The starting design is a nanobody (VHH) against the Xcc1710-like domain-containing protein from Gammaproteobacteria; the target sequence shown may be one domain of it. Residues are numbered sequentially along each chain, not by an antibody scheme.

Target sequence: MKLHAEKGSGNYIQSATRDAVLISGTSYTLPVIVSVDRIITGWAPRPIADLKLDDFQMALDLAPEVILLGTGTLHRFASNRLVTTIMSRGVGFEVMANDAACRTYNVLAAEDRRVVAALLLGP

Starting design: EVQLVESGGGLVQTGDSLRLSCAASGSIDSILLMAWFRQAPGKQRELVARVTSGGRTKYADFAKVRFTISRDTAKQTVYLQMSSLRPEDTAVYYCAVRDDQGQYWGQGTQVTVSS

Predicted structure:
């Protein structure tokens, strides 16, 4: 158990399994949105096949350059309409399995890019 | 496994300088950044400075003028040059390394600045 969180480090993602994401020493067992200075719990998105723009409003409110949608342990596809709609707002949108999303998030965050990872769980 | 070894701490007087070193070893293929944090007794561990693999630096406000972070990539070593030390700089100084999968910590080196 970590009694003292470090100040100024920014959030980083340590692992993602089928059932949990470990972010800066804390385990999250539900879908989660993370940026360097915010972790949003209570993100209750539709299933990936039914995702719509309003499922990403919380992520968009963080003013990202790019949103990384982590699709769980397997790569899954978001609709072309969703991708086009988010990108029309000048925001990058990349869809990938969680292991790739976590690594990409950590790289971009270390480079001071305004990245947001929206991580689903499961297969 | 990544191992970090800090050195260079000690007891010094107000106004002195110290240079901290941290050598990283083990399975480190893609270091994204190296950093120094400090923790004074009873306080939260806080960032002092960090440097990315591309050489970009960031400093806490208290460190901007008096401290310099630098890196020797060939030796996988990060340094913290501390000048004009003050009693409030007394803390355990920790090295950290971040890669694409996490962040690793050293055991820390004590810096004590007497008046």
């Amino acid at each position: 158990m970590k009694l003292h969180a470090e100040k100024g480090s920014g959030n980083y993602i340590q692992s993602a399994t089928r059932d949990a994401v470990l972010i800066s020493g804390t385990s999250y067992t539900l879908p989660v949105i993370v940026s360097v200075d915010r972790i949003i719990t209570g993100w209750a998105p539709r299933p990936i096949a039914d995702l719509k723009l309003d499922d990403f409003q919380m992520a968009l409110d963080l003013a990202p350059e790019v949103i990384l949608l982590g699709t769980g342990t397997l790569h899954r596809f978001a609709s072309n309409r969703l991708v086009t709609t988010i990108m029309s707002r000048g925001v990058g949108f990349e869809v990938m399995a969680n292991d790739a999303a976590c690594r990409t998030y950590n790289v971009l965050a270390a480079e001071d890019r305004r990245v947001v990872a929206a991580l689903l769980l499961g297969p | 496994e990544v191992q970090l070894v800090e050195s260079g701490g000690g007891l010094v007087q107000t106004g002195d300088s110290l240079r901290l070193s941290c050598a990283a070893s083990g399975s480190i293929d893609s270091i994204l950044l190296m950093a120094w944090f400090r923790q004074a007794p009873g306080k939260q561990r806080e960032l002092v400075a960090r440097v990315t693999s591309g050489g970009r630096t960031k400093y806490a406000d208290f460190a901007k003028v008096r401290f310099t972070i630098s890196r020797d990539t060939a030796k996988q070593t990060v340094y913290l040059q501390m000048s004009s030390l003050r009693p409030e700089d007394t803390a355990v100084y920790y090295c950290a390394v971040r890669d694409d999968q996490g962040q690793y910590w050293g055991q820390g080196t004590q810096v004590t600045v007497s008046s």

The nanobody sits across two neighboring parts of the target. Its framework residues F37, Q44, R45, E46, L47 and W105 lie along the target's N-terminal stretch, A5 to S9. Its loops face a helix near the other end of the chain. In CDR1, L32 and L33 rest on the helix residues N106, V107 and A110. In CDR2, R50 and R56 form salt bridges with D112, just past the helix. In CDR3, R98 and Q103 hydrogen-bond to S9 and lean on Y12, while D100 lies against R103.

Both the structures and the effects on binding are computed, the latter from how a structure prediction model scores each interface; nothing here is measured. Each trial is compared with the template, the best design at that point.

## Trial 1: L33M/R50N

This pair is predicted to strongly destabilize the complex, and the template stays as it is. In the template, L33 makes a greasy contact with the target's A110, and R50 holds D112 through a salt bridge. The model no longer places the variant reliably, so its new contacts cannot be read. A likely factor is R50N, since asparagine has no charge to offer D112, but the trial does not separate the two mutations.

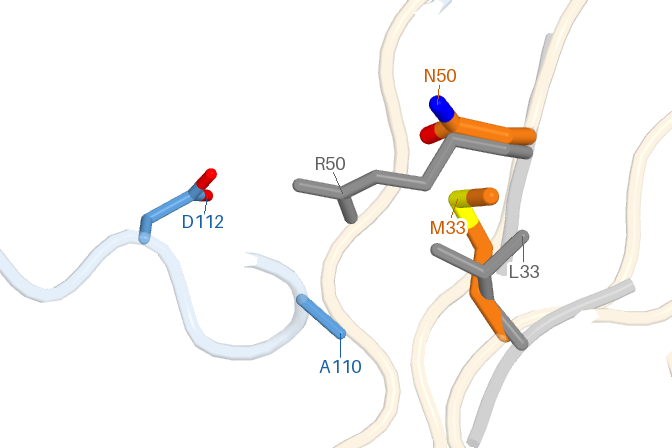
Close-up of L33M and R50N near the target's A110 and D112, with the old side chains in gray, the new ones in orange and the target in blue. Each close-up shows one of several predicted models, with close polar atoms joined by dashes; the description keeps to bonds found in a majority of the models.

## Trial 2: T52S/S53R

Together these CDR2 mutations are predicted to stabilize the complex, and both are carried forward in the template. T52 only grazes the target's A110, whereas S52 hydrogen-bonds to E111. S53 has no lasting contact; R53 comes loosely near E111, and the backbone of neighboring G54 now hydrogen-bonds to E111. Q44 loses its bond to the backbone of A5, and E46 its contact with K7. The gain plausibly comes from better use of the acidic E111, though the share of each mutation is unknown.

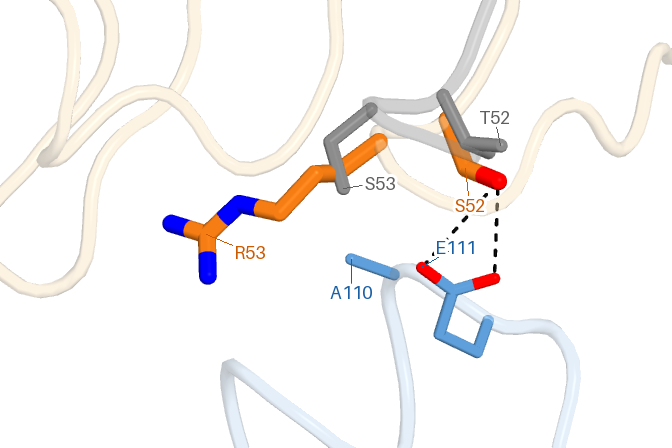
Close-up of T52S and S53R near the target's A110 and E111.

## Trial 3: G54M/R98Y

The complex is predicted to be strongly destabilized by this pair, so neither mutation is kept. In the template, the backbone of G54 hydrogen-bonds to E111. R98, in CDR3, bonds to both the side chain and the backbone of S9 and lies against Y12. The variant has no dependable modelled placement, which leaves the cause open. Bulky methionine may crowd the site at 54, and tyrosine lacks the positive charge of R98.

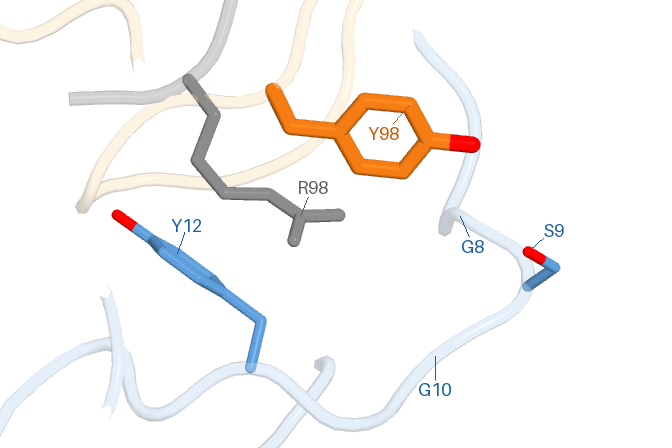
Close-up of R98Y near the target's G8, S9, G10 and Y12.

## Trial 4: L32I/S52D/Y104P

This triple mutation is predicted to destabilize the complex by a wide margin; the template is unchanged. L32 sits on N106 and V107, S52 hydrogen-bonds to E111, and Y104 has no lasting target contact. The model gives no trustworthy position for the variant. One plausible problem is S52D, which sets a negative charge where the template meets the negative E111. The other two mutations cannot be cleared on this evidence.

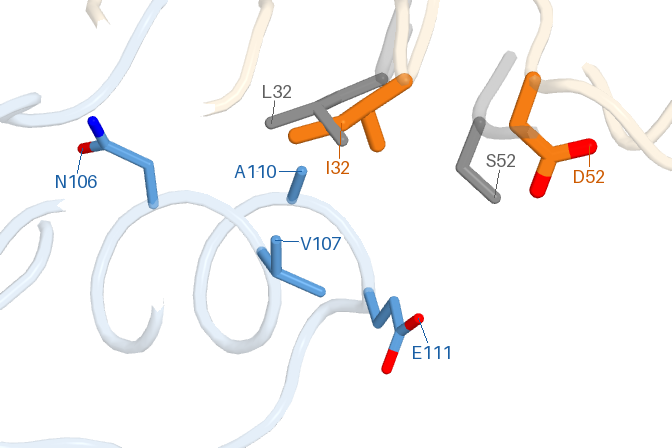
Close-up of L32I and S52D near the target's N106, V107, A110 and E111.

## Trial 5: D100Y/Q103N

These CDR3 mutations are predicted to destabilize the complex, and the template stays. D100 has only a loose hold on R103 and N106, while Y100 lies firmly against R103 and V107. Q103 hydrogen-bonds to E6 and touches Y12; the shorter N103 bonds to Y12 instead and gives up E6. E46 also regains its contact with K7. Losing the reach to E6 may explain the result, but the contacts gained elsewhere make that uncertain.

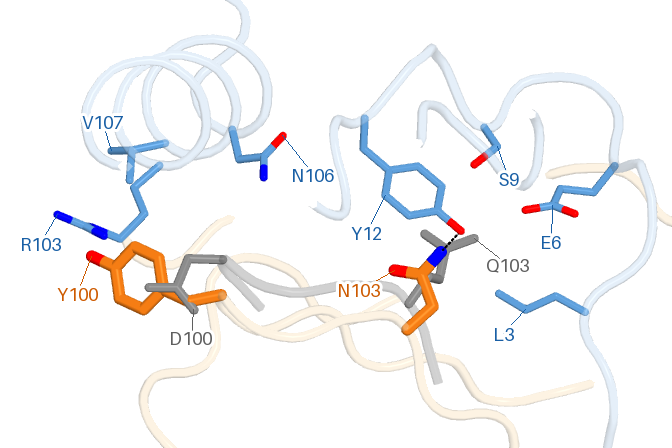
Close-up of D100Y and Q103N near the target's L3, E6, S9, Y12, R103, N106 and V107.

## Trial 6: R50M/R98K/D100E

A large destabilization is predicted for this combination, and nothing is carried forward. The template has R50 in its salt bridge with D112, R98 bonded to S9 and resting on Y12, and D100 loosely beside R103 and N106. With the mutations, the modelled interface is no longer reliable. Uncharged methionine cannot replace the salt bridge of R50, which is a reasonable suspect, although lysine at 98 and glutamate at 100 change at the same time.

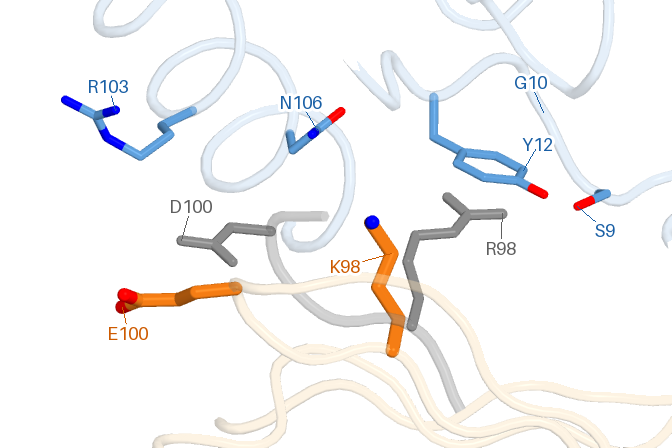
Close-up of R98K and D100E, with the variant laid onto the earlier design's pose, near the target's S9, G10, Y12, R103 and N106.

## Trial 7: R56S/Q101K

No clear change in stability is predicted here, so the template is retained. R56 touches E111 and D112 only lightly in this template, and S56 makes a hydrogen bond to D112. Q101 has a faint contact with Q14; K101 instead comes close to R103, another positive charge. A helpful bond and an unfavorable pairing of like charges may roughly offset each other.

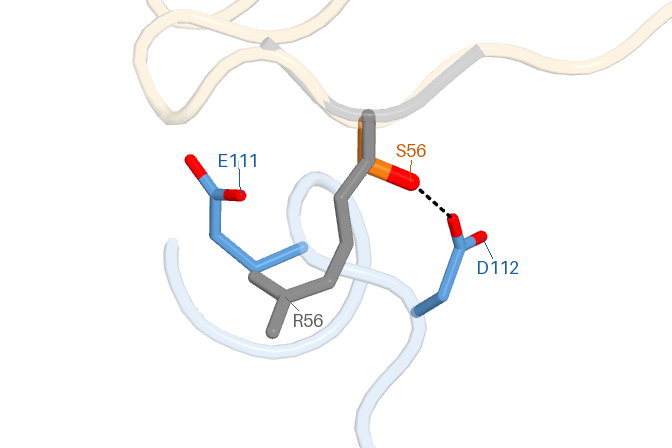
Close-up of R56S near the target's E111 and D112.

## Trial 8: D100Y/Y104D

The predicted stability of the complex is essentially unaffected, and the template carries on without these mutations. Y100 lies against R103 and V107, and its backbone hydrogen-bonds to N106, a fuller set of contacts than D100 has. Position 104 has no steady contact with either residue. D100Y also appears in trial 5, where the outcome is worse, which hints that Q103N is the costlier mutation there. The different partner mutations keep this from being proof.

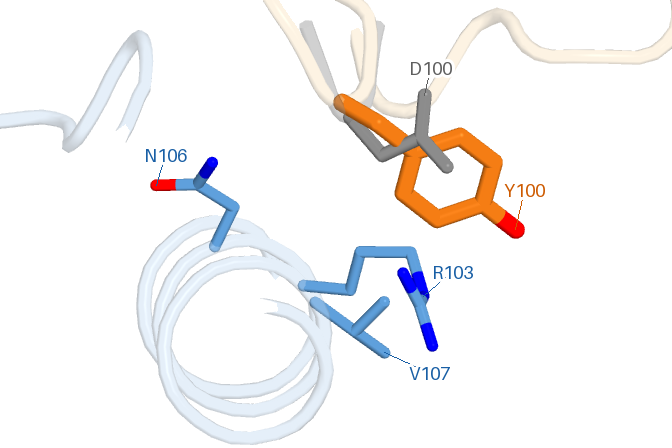
Close-up of D100Y near the target's R103, N106 and V107.

## Trial 9: L32I/R53K/R56K

These three swaps are predicted to leave the stability of the complex about where it was, and the template does not change. I32 keeps the contacts of L32 with N106 and V107. K53 stays as loosely placed near E111 as R53, and K56 now rests against E111. All three are conservative, keeping a greasy side chain at 32 and positive charges at 53 and 56, which probably explains the small effect.

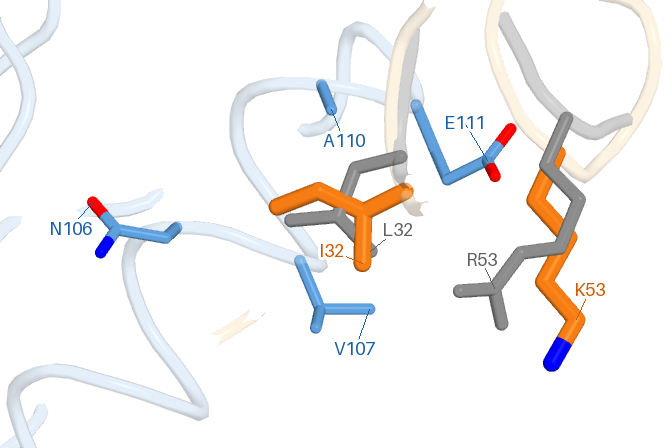
Close-up of L32I and R53K near the target's N106, V107, A110 and E111.

## Trial 10: G54S/D100Q

This pair is predicted to stabilize the complex, and both mutations enter the template. S54 keeps the backbone hydrogen bond to E111 and adds one from its side chain. D100 has only weak contacts, whereas the side chain of Q100 hydrogen-bonds to N106 and to the backbone of R103, and its own backbone bonds to Y12. The added polar contacts likely account for the gain, with the split between the two sites unknown.

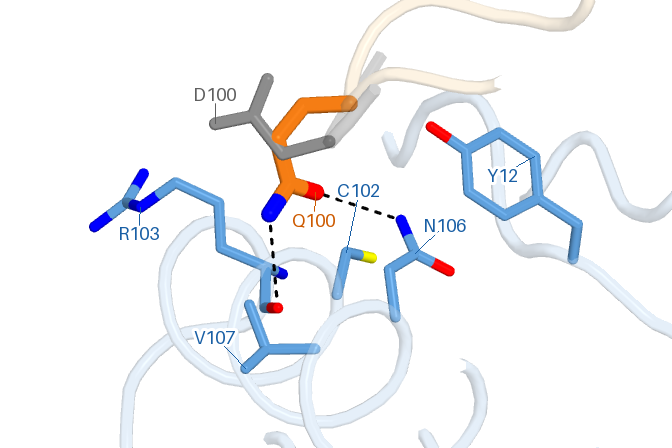
Close-up of D100Q near the target's Y12, C102, R103, N106 and V107.

## Trial 11: L33Y/Q101W

The pair is predicted to be roughly neutral for the stability of the complex, so the template stays. Y33 keeps the contact with A110 and adds Y12, and R50 gains a hydrogen bond to Y12. W101, however, finds no lasting contact, and the backbone bond from Q101 to Y12 is gone. F37 loses S9, and R98 its bond to the backbone of S9. Gains and losses seem to balance.

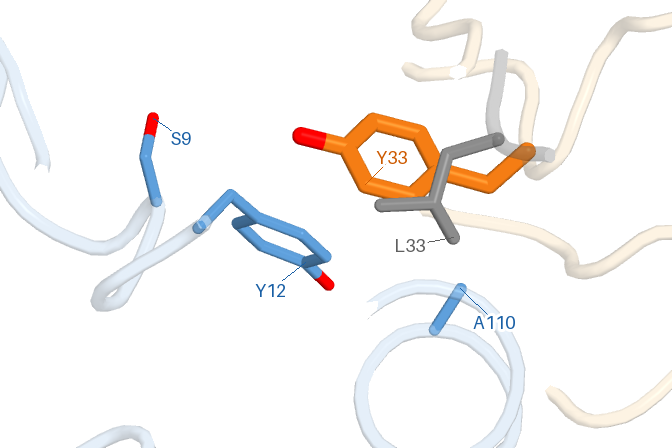
Close-up of L33Y near the target's S9, Y12 and A110.

## Trial 12: L33Y/Q101W/G102N

With G102N added to the previous pair, the complex is predicted to be stabilized, and all three mutations join the template. Y33 again meets Y12 and A110, and R50 again bonds to Y12. This time W101 settles against I13, Q14, C102 and R103. N102 itself has no steady contact, so its help appears indirect; asparagine is less flexible than glycine and may steady the loop. Some bonds from R98 and Q103 to S9 are lost.

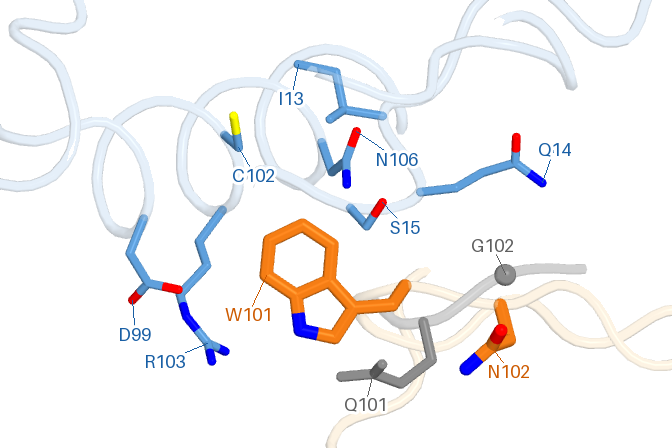
Close-up of Q101W and G102N near the target's I13, Q14, S15, D99, C102, R103 and N106.

## Trial 13: R50I/S54F

A strong destabilization of the complex is predicted, and the template is kept. R50 now does three jobs: a salt bridge with D112 and hydrogen bonds to Y12 and to the backbone of A109. S54 bonds to E111 through both side chain and backbone. The variant's placement is not dependable. Isoleucine and phenylalanine can supply neither the charge nor the side-chain hydrogen bonds, a probable reason for the loss.

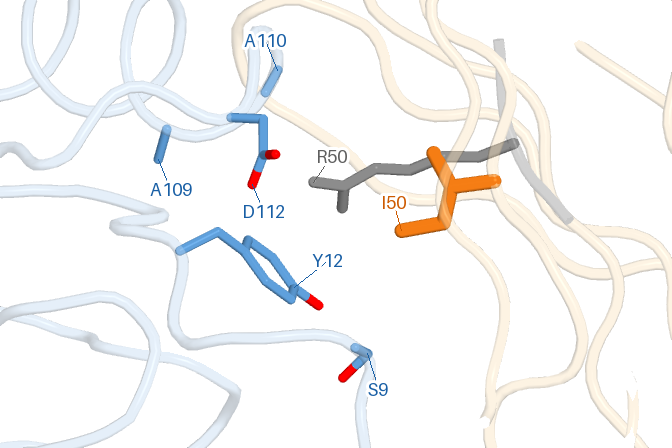
Close-up of R50I near the target's S9, Y12, A109, A110 and D112.

## Trial 14: L32I/R50Y/T57D

This combination is predicted to destabilize the complex severely, and none of it is kept. L32 lies on N106, V107 and A110, R50 holds D112, Y12 and A109 as before, and T57 lightly brushes D112. No reliable interface is modelled for the variant. Tyrosine removes the positive charge facing D112 and T57D adds a negative one nearby, so charge is the likely trouble, with the shares unresolved.

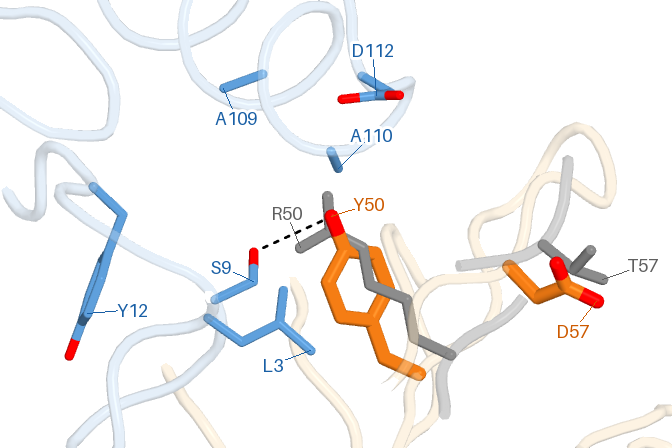
Close-up of R50Y and T57D near the target's L3, S9, Y12, A109, A110 and D112.

## Trial 15: S52T/R53Y/R56N

The complex is predicted to be destabilized, though less drastically than in the previous trial, and the template holds. T52 keeps the hydrogen bond and contact of S52 with E111, and Y53 is as loosely placed as R53. R56 has a salt bridge with D112 and a bond to the backbone of E111; N56 retains only a faint touch on E111. The backbone bond from S54 to E111 also goes. Loss of the charge at 56 is the likeliest cause.

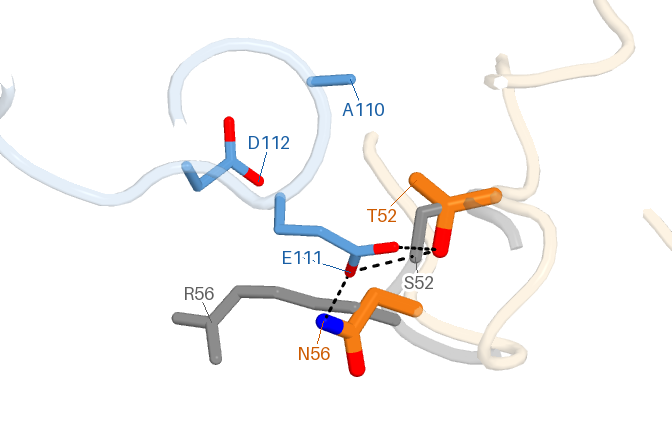
Close-up of S52T and R56N near the target's A110, E111 and D112.

## Trial 16: L32N/R53K

Here a large destabilization is predicted, and the template remains. L32 covers N106, V107 and A110, while N32 reaches only V107. K53 matches the loose contact of R53 with E111. Y33 loses Y12, and R50 loses its bonds to Y12 and the backbone of A109. Since R53K is also part of the neutral trial 9, suspicion falls on L32N, which puts a polar side chain on a largely greasy patch.

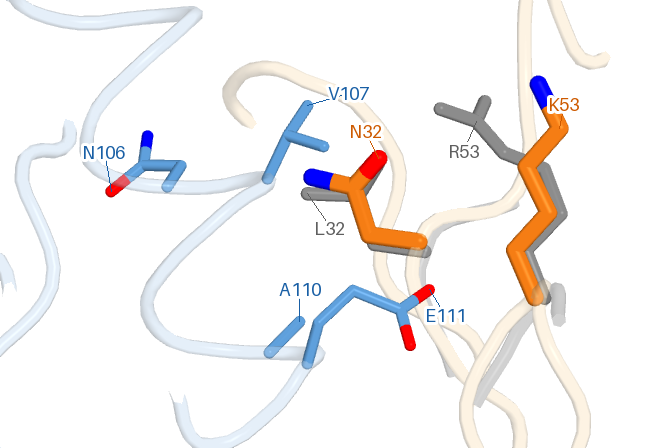
Close-up of L32N and R53K near the target's N106, V107, A110 and E111.

## Trial 17: Y33T/W101Y

These mutations are predicted to destabilize the complex strongly, so the template is unchanged. T33 keeps A110 but loses Y12, and Y101 only skims Y12, Q14 and R103 where W101 has a broad contact. R50 also loses its bonds to Y12 and the backbone of A109. R98 regains its bonds to S9, which evidently does not compensate. The smaller side chains probably cover too little of the target.

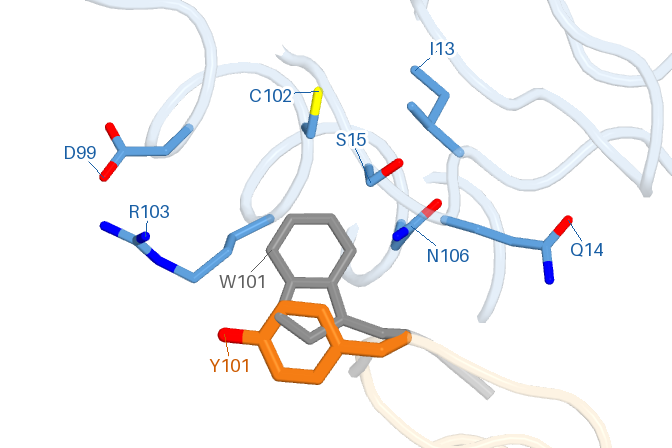
Close-up of W101Y near the target's I13, Q14, S15, D99, C102, R103 and N106.

The best design overall is the template from trial 12. It carries L33Y, T52S, S53R, G54S, D100Q, Q101W and G102N, and its complex is predicted to be far more stable than that of the starting design.

Final design: EVQLVESGGGLVQTGDSLRLSCAASGSIDSILYMAWFRQAPGKQRELVARVSRSGRTKYADFAKVRFTISRDTAKQTVYLQMSSLRPEDTAVYYCAVRDQWNQYWGQGTQVTVSS

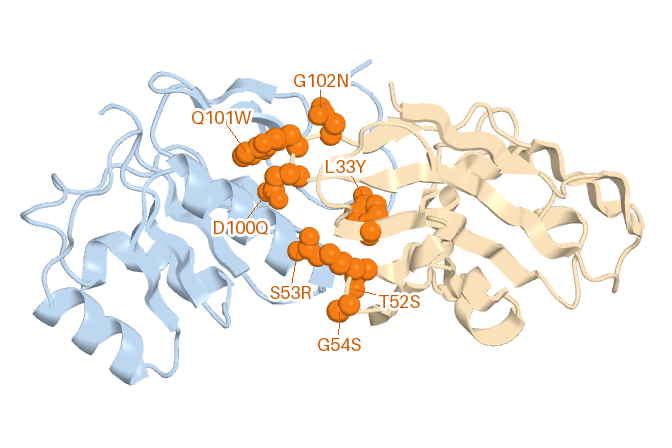
The whole final complex, with the target in pale blue, the binder in pale orange and the side chains that differ from the start as orange spheres.

## What this target wants from a binder

The predictions favor positive charge facing the acidic end of the helix. R50 sits at the center of this: asparagine, methionine, isoleucine and tyrosine there all fall in strongly destabilizing trials, though always with other mutations. R56 matters more once it grips D112, as in the final design. Small hydroxyl side chains at 52 and 54 suit E111, while aspartate at 52 and bulky residues at 54 appear only in poor combinations.

Over N106, V107 and A110, position 32 calls for a greasy side chain; isoleucine is tolerated in one trial, and asparagine looks costly. Tyrosine at 33 adds Y12, and tryptophan at 101 covers I13, Q14, C102 and R103, but its benefit shows only with N102 beside it. Glutamine at 100 serves R103 and N106 well. Replacing R98 is best avoided, although it has never been tested alone. The framework contacts with A5 to S9 are present from the start and none has been mutated, so their importance remains untested.